# An Exposed Tyrosine and Its Neighbors: Fitting a Small Binder to Archaeal Gar1

A tyrosine on a strand is the most distinctive feature of this site. Its broad aromatic face can take greasy side chains, while its hydroxyl can form a hydrogen bond. Around it the surface is mixed: an arginine, a histidine, an aspartate, and a run of threonine, isoleucine and valine. The target is Gar1, an H/ACA RNA-protein complex protein from Archaea, and the binder is a minibinder of 89 residues.

Every structure and every binding effect described here comes from computation; none was measured.

Target sequence: MQPLGEFIHISGTGTLIFRGKNYPPMSSNVITKTGIIIGKVADVIGPVSHPYFVIRPEIKLTERLVSEIKSSGLFILKDKRRSSVGRNES

Starting binder sequence: MSMYEVIEEVLERIKKLPQVKDTMFLQIEEDEFLVDIELKDGDLLIVAIEELEDGDVIVTGTSDIQKLLPKRISPSEIYDLLKELVEKQ

Folding the sequences together gives this model.
């Protein structure tokens, strides 16, 4: 579970903006620290060396969920693209 | 005028366009701003504005509008650029 970066902003439409230096794969699943799937990385904008990540939520962002996102950040699910995850437990 | 004041004035004008529901912006760094333009149809335009040392700006946005964005513009061109983005959405 890889951190997405720093919370920057949530728009009036509920779009989340994070900032970081580790580019996530496009359309990567984004989860909370507790494992709630929020949505996907929709786009990357801003300076190349320190971009902003645009996340479009696929669930309703309740006040409690927003508070958790602001305090604990968001994370990238990376293992869906690695075939080695599908083998025996290692 | 500071870039903050330029963007503030521009967004007041953008907010008056018939397609626009609301606008806001944030100063993230001294020379970096995020701009949200919420449209009445529910779409959202998000652009990042980076102020360069010579006073020009770089404007980036989501992939659906990126090809409409020039590499570098003057502050006086920001309104016309954002208006074009609003009108083409």
């Amino acid at each position: 579970m890889q951190p997405l970066g720093e919370f920057i902003h949530i728009s009036g439409t509920g779009t989340l903006i994070f900032r970081g230096k580790n580019y996530p794969p496009m359309s990567s699943n984004v989860i909370t620290k507790t494992g709630i799937i929020i949505g996907k990385v929709a786009d990357v904008i801003g300076p190349v060396s320190h971009p902003y990540f645009v996340i479009r939520p696929e669930i309703k962002l309740t006040e409690r969920l927003v508070s958790e996102i602001k305090s604990s950040g968001l994370f990238i699910l990376k293992d869906k693209r690695r075939s080695s995850v599908g083998r025996n437990e290692s | 005028m500071s870039m903050y004041e330029v963007i503030e004035e521009v967004l007041e004008r953008i907010k008056k366009l018939p397609q626009v529901k609301d606008t806001m912006f944030l100063q993230i760094e001294e020379d970096e701003f995020l701009v949200d333009i919420e449209l009445k149809d529910g779409d959202l335009l998000i652009v990042a504005i980076e102020e360069l040392e010579d006073g020009d700006v770089i404007v980036t946005g989501t992939s659906d509008i990126q090809k409409l964005l020039p590499k570098r513009i003057s502050p006086s061109e920001i309104y016309d650029l954002l208006k074009e983005l609003v009108e083409k959405q």

The tyrosine is target Y52. In the starting model, binder I28, L34 and A48 pack against it, and binder E32 hydrogen-bonds to it while also forming a salt bridge with target R19. Binder E29 pairs with R19 too. Along the first two binder strands, M24 and L26 cover target H9, D36 hydrogen-bonds to it, and E38 rests on target T13. On the third strand, L44 and I46 lie over target S11, T13, T15 and I17. On the fourth, T60 hydrogen-bonds to the backbone of target G46 and T62 packs on target D43, which also receives hydrogen bonds from the backbone and side chain of binder S63.

Each design below is compared with the baseline, the best design so far.

## M24R with E29R

Two substitutions on the first binder strand introduce arginine. M24 packs on target H9, and E29 forms a salt bridge with target R19.

The pair is predicted to be strongly damaging, and the baseline stays. R24 now only comes near target G12, and R29 sets a positive charge close to the positive R19. That repulsion probably contributes, although the two changes cannot be separated. New contacts from T62 to target D43 and I45, and from D64 to target R56, do not make up the difference, and S63 loses its hydrogen bonds to D43.

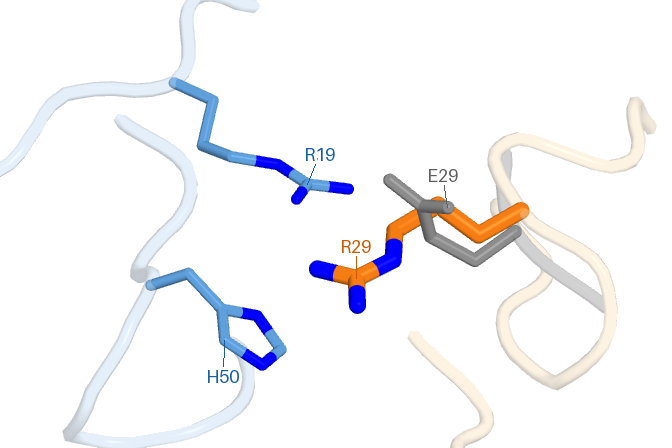
Close-up of E29R near target R19 and H50, with the old side chain in gray, the new one in orange and the target's residues in blue. In every panel, a dashed line is a polar contact in that particular model; some don't hold up in repeat predictions, and the text doesn't count them.

## T60V

T60 sits on the fourth binder strand, where its side chain hydrogen-bonds to the backbone of target G46. Valine is close to threonine in size but has no polar group.

Predicted affinity falls sharply, so the baseline is unchanged. V60 packs on target I45 instead. The likely cost is the hydrogen bond to G46, which valine's side chain cannot make. Other contacts shift as well: L34 moves from Y52 to I17, A48 leaves I45, and the backbone of S63 lets go of D43.

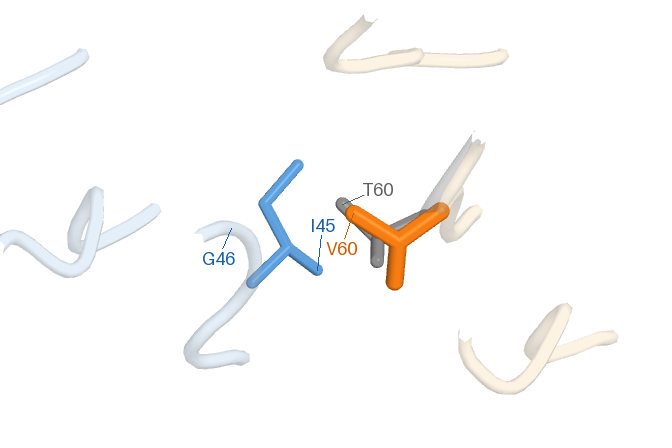
Close-up of T60V with target residues I45 and G46.

## L44Y with T60N

Here a third-strand leucine becomes tyrosine and the fourth-strand threonine becomes asparagine. L44 packs on target S11, T13 and T15; T60 hydrogen-bonds to the backbone of G46.

The combination is computed to be unfavorable, and the baseline holds. Y44 keeps only T15 among its former partners, while N60 packs on G46 without the hydrogen bond. Both positions lose something, so neither can be singled out. Binder D64 also ends up close to target D43, a pairing of like charges.

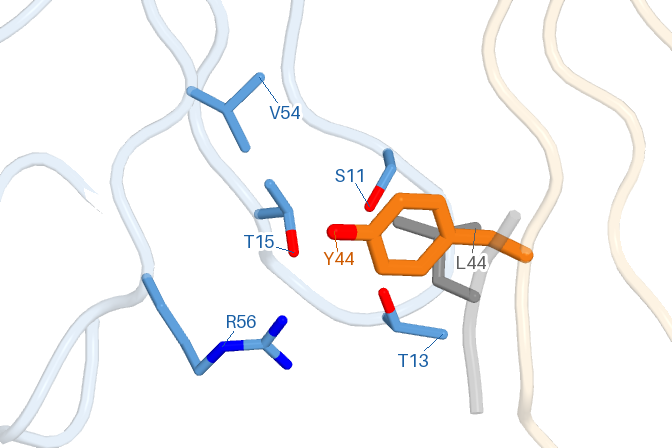
Close-up of L44Y with target residues S11, T13, T15, V54 and R56.

## E32T

E32, on the second binder strand, joins two features of the site: it forms a salt bridge with target R19 and a hydrogen bond with target Y52. Threonine is shorter and uncharged.

The predicted effect is strongly negative, and the baseline remains. The model does not place this design reliably, so its new contacts cannot be read. A plausible reason is the missing negative charge opposite R19.

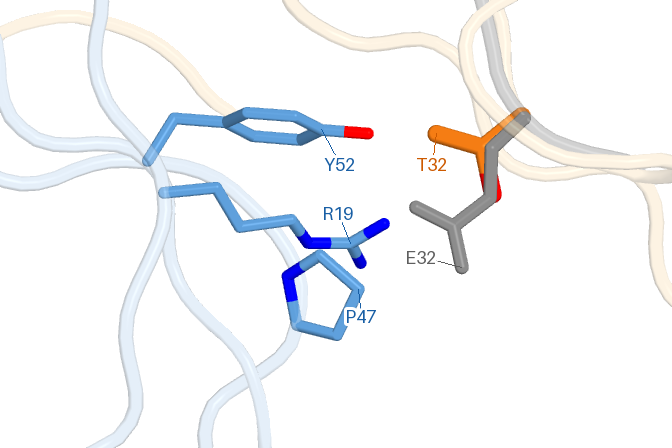
Close-up of E32T, laid onto the earlier design's pose, with target residues R19, P47 and Y52.

## E50R

E50 lies on the third binder strand, at the margin of the interface, where it only just reaches target P47. Arginine reverses its charge.

The design is predicted to be worse, and it is not carried forward. The binder now sits differently on the target, and R50 has no lasting partner there. Since E50 had so little contact to lose, the contacts do not explain the result.

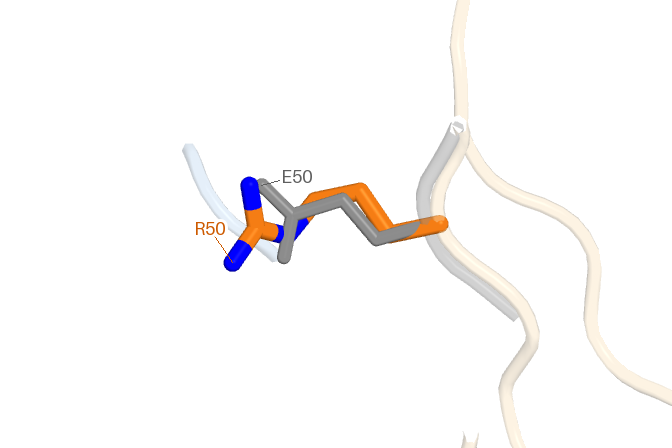
Close-up of E50R, with the old binder laid onto the new pose and no target residue close enough to be drawn.

## I46N

I46 is in the middle of the third binder strand, packed on target T15 and I17. Asparagine puts a polar amide in place of its hydrocarbon side chain.

Predicted affinity drops by a large margin, and the baseline stands. No trustworthy placement emerges, so N46 cannot be assigned contacts. The probable problem is polarity: an amide is a poor replacement for a greasy side chain beside isoleucine.

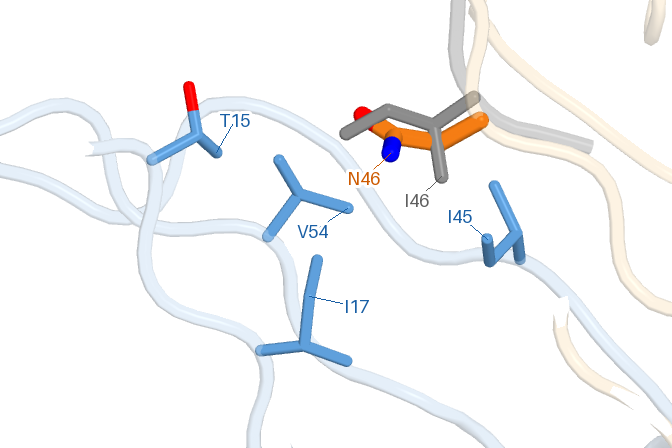
Close-up of I46N with target residues T15, I17, I45 and V54.

## T62V with P70E

T62, on the fourth binder strand, packs on target D43. P70 is in a loop and has no stable contact with the target. They become valine and glutamate.

Together the substitutions are computed to be unfavorable, so the baseline is kept. V62 still packs on D43 and adds I45, while E70 remains without a partner. Both hydrogen bonds from S63 to D43 disappear. The contacts do not settle the cause, and the two changes were not tested apart.

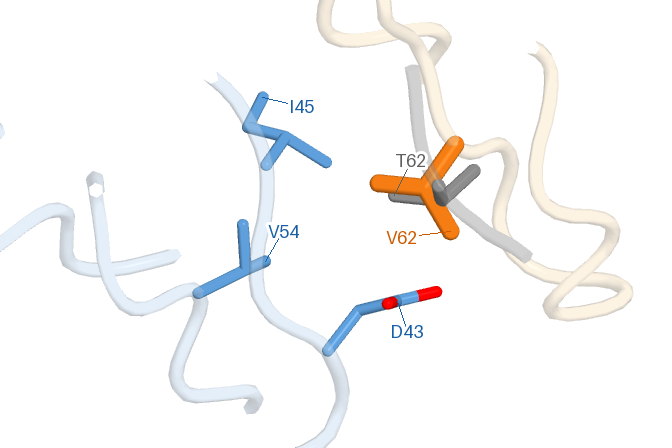
Close-up of T62V with target residues D43, I45 and V54.

## I28D

I28, on the first binder strand, packs on the target's Y52. Aspartate exchanges that greasy contact for a short, charged side chain.

The substitution is predicted to be tolerated, with binding about the same; the baseline is retained. D28 has no lasting contact of its own, but its neighbor Q27 takes over, packing on Y52 and hydrogen-bonding to both Y52 and R19. Against this, M24 and D36 lose their contacts with H9, and E32 loses its hydrogen bond to Y52. Gains and losses may roughly cancel.

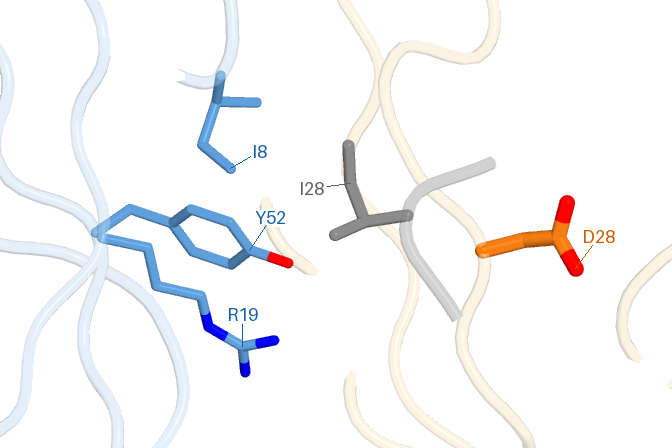
Close-up of I28D with target residues I8, R19 and Y52.

## G61L

G61 lies between T60 and T62 on the fourth binder strand and only grazes target I45. Leucine adds a bulky side chain where there was none.

This is predicted to be highly damaging, and the baseline does not change. The binder adopts a different pose, in which L61 finds no stable target contact. Bulk is the likely difficulty, since glycine is the smallest residue and may be filling a tight space.

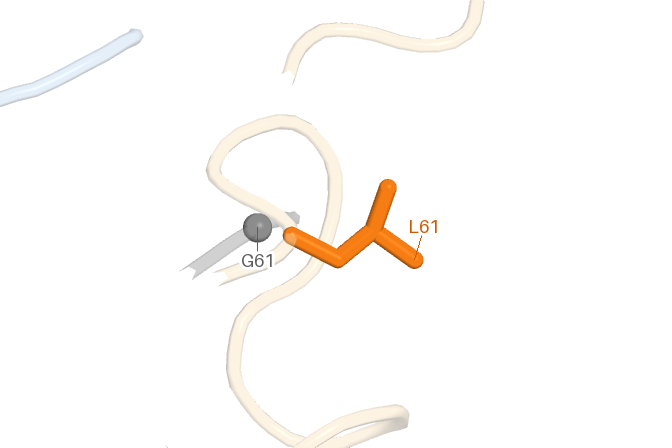
Close-up of G61L, with the old binder laid onto the new pose and no target residue close enough to be drawn.

## L34V

L34, on the second binder strand, packs on target Y52. Valine is also greasy, but one carbon smaller.

Even so, the predicted effect is strongly negative, and the baseline stays in place. V34 still packs on Y52, but E32 gives up its salt bridge with R19 and hydrogen-bonds to target H50 instead. The smaller side chain may fill the space less well.

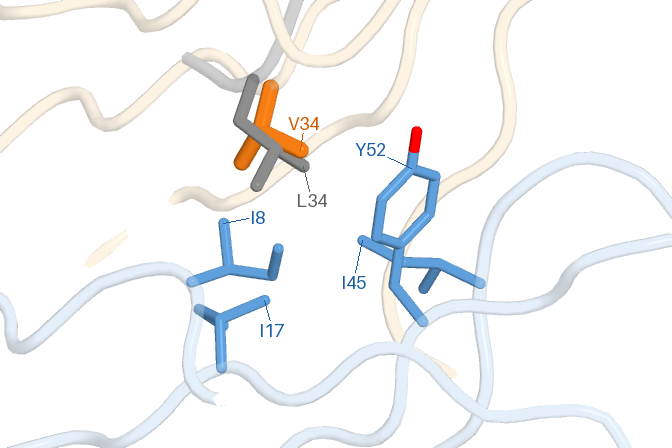
Close-up of L34V with target residues I8, I17, I45 and Y52.

## E32R

Position 32 is changed again, this time to arginine. The baseline's E32 pairs with R19 and hydrogen-bonds to Y52.

Predicted affinity falls heavily, and the baseline is not replaced. The modelled placement is too uncertain for contacts to be read. Charge offers a simple explanation: arginine would meet the target's R19 with a matching positive charge.

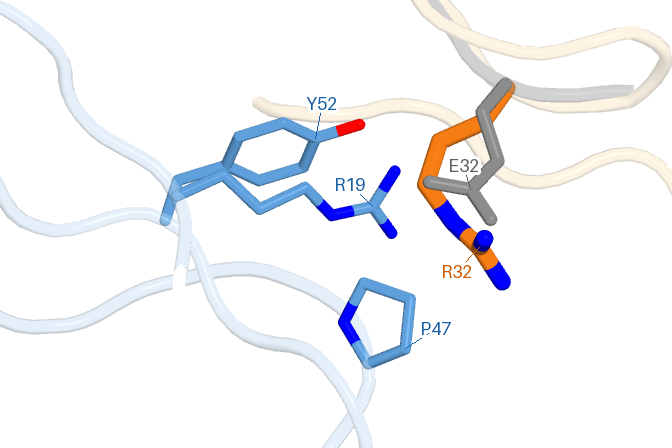
Close-up of E32R, laid onto the earlier design's pose, with target residues R19, P47 and Y52.

## L34I with D36E

Two second-strand residues change together. L34 packs on Y52, and D36 hydrogen-bonds to H9. Isoleucine keeps leucine's size but changes its shape; glutamate keeps aspartate's charge on a longer side chain.

The pair is computed to be favorable, and this design becomes the new baseline. I34 still packs on Y52. E36 keeps the hydrogen bond to H9 and also packs on target S11, a gain that its extra length may allow. How much each substitution contributes is unknown.

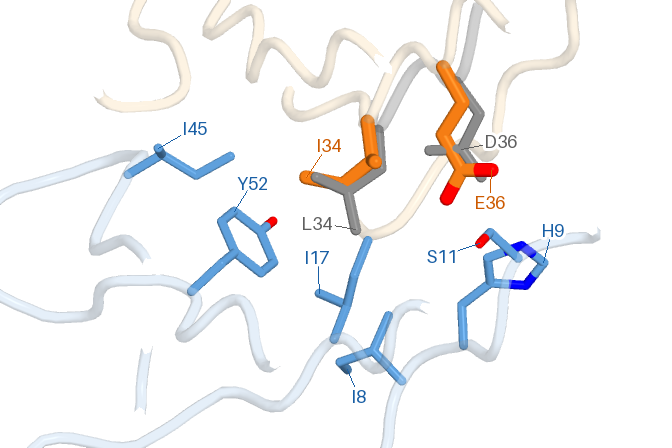
Close-up of L34I and D36E with target residues I8, H9, S11, I17, I45 and Y52.

## E32P with T62V

In the new baseline, E32 pairs with R19, hydrogen-bonds to Y52 and packs on target P47, while T62 packs on D43. The substitutions are proline and valine.

The predicted effect is severely negative, so the baseline from L34I and D36E remains. Neither new residue can be placed with confidence. Proline has no charge to offer R19, which may account for part of the loss, but the share due to T62V is not isolated.

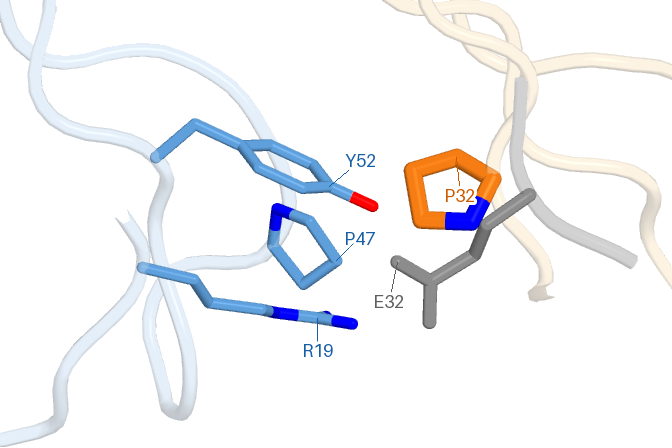
Close-up of E32P, laid onto the earlier design's pose, with target residues R19, P47 and Y52.

## I28D with T60D

Both substitutions bring in aspartate. I28 packs on Y52; T60 packs on I45 and hydrogen-bonds to the backbone of G46.

Together they are predicted to be very damaging, and the baseline is unchanged. D28 has no stable partner, yet D60 keeps both of T60's contacts. Losses appear elsewhere: E36 releases H9, E38 leaves T13, and the backbone of S63 no longer bonds to D43. I28D alone was tolerated on the earlier baseline, which casts some suspicion on T60D or on the combination, but the contacts do not decide between them.

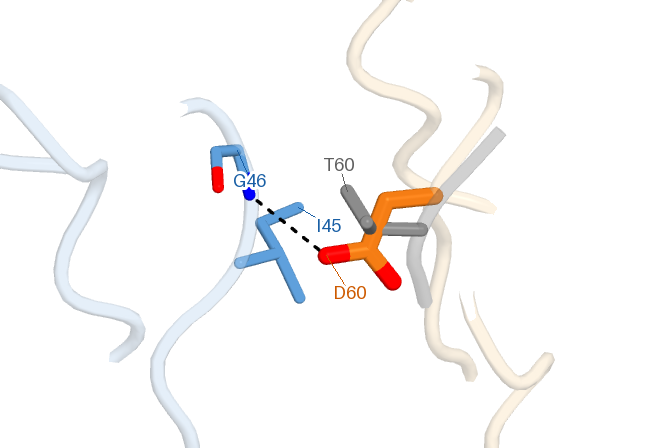
Close-up of T60D with target residues I45 and G46.

## T62A

T62 packs on target D43 from the fourth binder strand. Alanine is smaller and lacks the hydroxyl.

The substitution is predicted to be advantageous, and the design becomes the baseline. A62 still packs on D43. Elsewhere, binder I46 adds contacts with target I45 and V54, and the binder's own D43 forms a salt bridge with target R56. S63 loses both hydrogen bonds to the target's D43, evidently without decisive harm. The smaller side chain may allow a better overall fit.

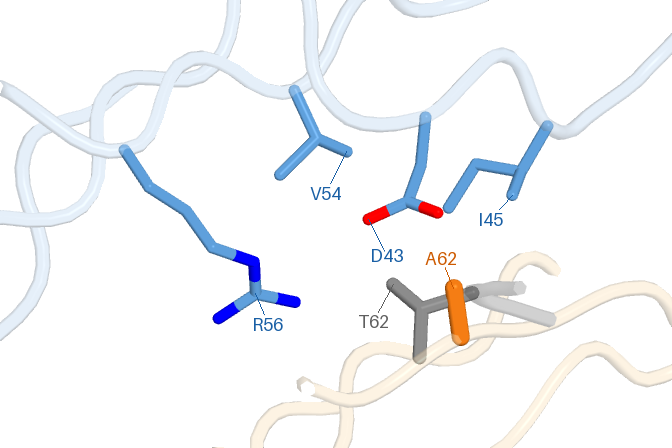
Close-up of T62A with target residues D43, I45, V54 and R56.

## T60N

Asparagine returns at position 60, now as a single change. T60 packs on I45 and hydrogen-bonds to the backbone of G46.

Predicted affinity falls steeply, and the T62A design remains the baseline. The model gives no dependable position for N60. Asparagine is polar, so lack of hydrogen-bonding ability is not the issue; its larger size may be.

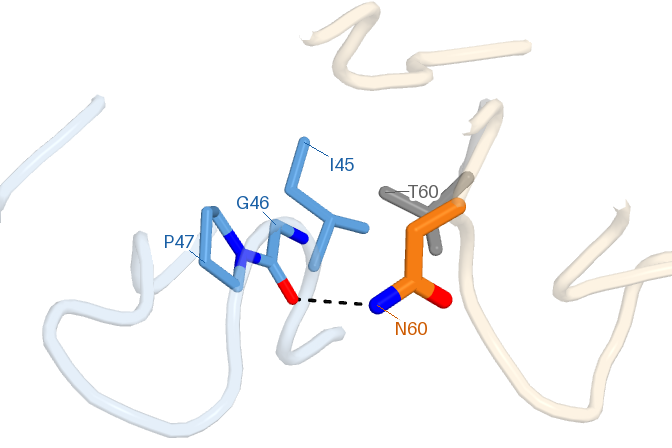
Close-up of T60N with target residues I45, G46 and P47.

## L26H

L26, on the first binder strand, packs on target H9. Histidine could stack there and also offers a polar ring.

It is computed to be strongly unfavorable, and the baseline is kept. H26 does pack on H9 and even hydrogen-bonds to it, so the local contacts do not explain the loss. Replacing a greasy side chain with a polar one may carry a cost that they fail to show.

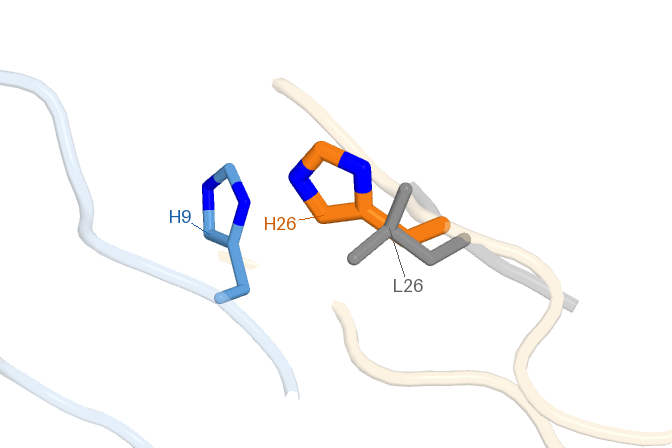
Close-up of L26H with target residue H9.

## The best design

The overall best is the design carrying L34I, D36E and T62A, predicted to be far better than the start.

Final binder sequence: MSMYEVIEEVLERIKKLPQVKDTMFLQIEEDEFIVEIELKDGDLLIVAIEELEDGDVIVTGASDIQKLLPKRISPSEIYDLLKELVEKQ

In its confident modelled interface, I28, I34 and A48 pack on Y52, and E29 and E32 pair with R19. L26 and E36 hold H9, while I46 spans T15, I17, I45 and V54. At the far edge, binder D43 and D64 form salt bridges with target R56, and binder K67 pairs with the target's D43.

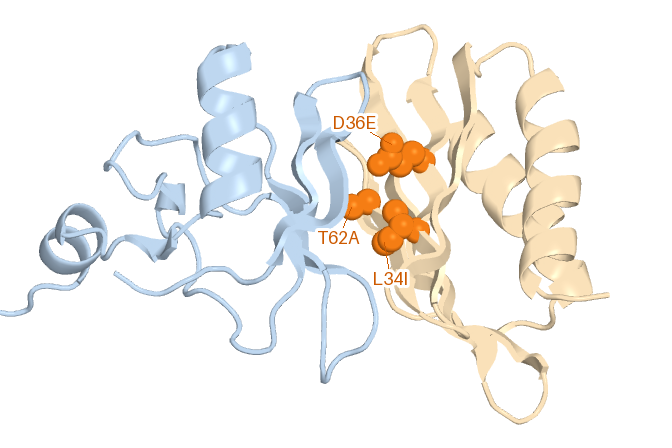
The whole final complex, with the target in pale blue, the binder in pale orange and the side chains that differ from the start as orange spheres.

## What this target wants from a binder

The predictions favor a greasy center with charges matched around it. Position 32 gives the steadiest signal: glutamate suits R19 and Y52, while threonine, arginine and, in a pair, proline all fare much worse. Glutamate at 29 also faces R19, and arginine there is best avoided, though it was tested only alongside M24R.

Against Y52, position 34 favors a full-sized greasy side chain. Valine appears too small, and isoleucine does well in company with D36E. Position 28 is more forgiving, since aspartate alone is tolerated. Position 46 calls for a greasy residue over T15 and I17, and position 26 favors leucine over histidine against H9. At 36, an acid reaches H9, and glutamate looks promising, although its benefit was never separated from L34I.

The fourth strand seems to want compact residues. Threonine at 60 is preferred: valine loses the hydrogen bond to G46, asparagine fails, and aspartate fails in a pair despite keeping the contact. Glycine suits 61. At 62, alanine is favored, while valine appeared only in unsuccessful pairs.

Above all, the predictions advise against placing positive charge beside R19, polar groups in the greasy center, or bulk on the fourth strand. They also warn that a new local contact, as with L26H, does not guarantee better predicted binding.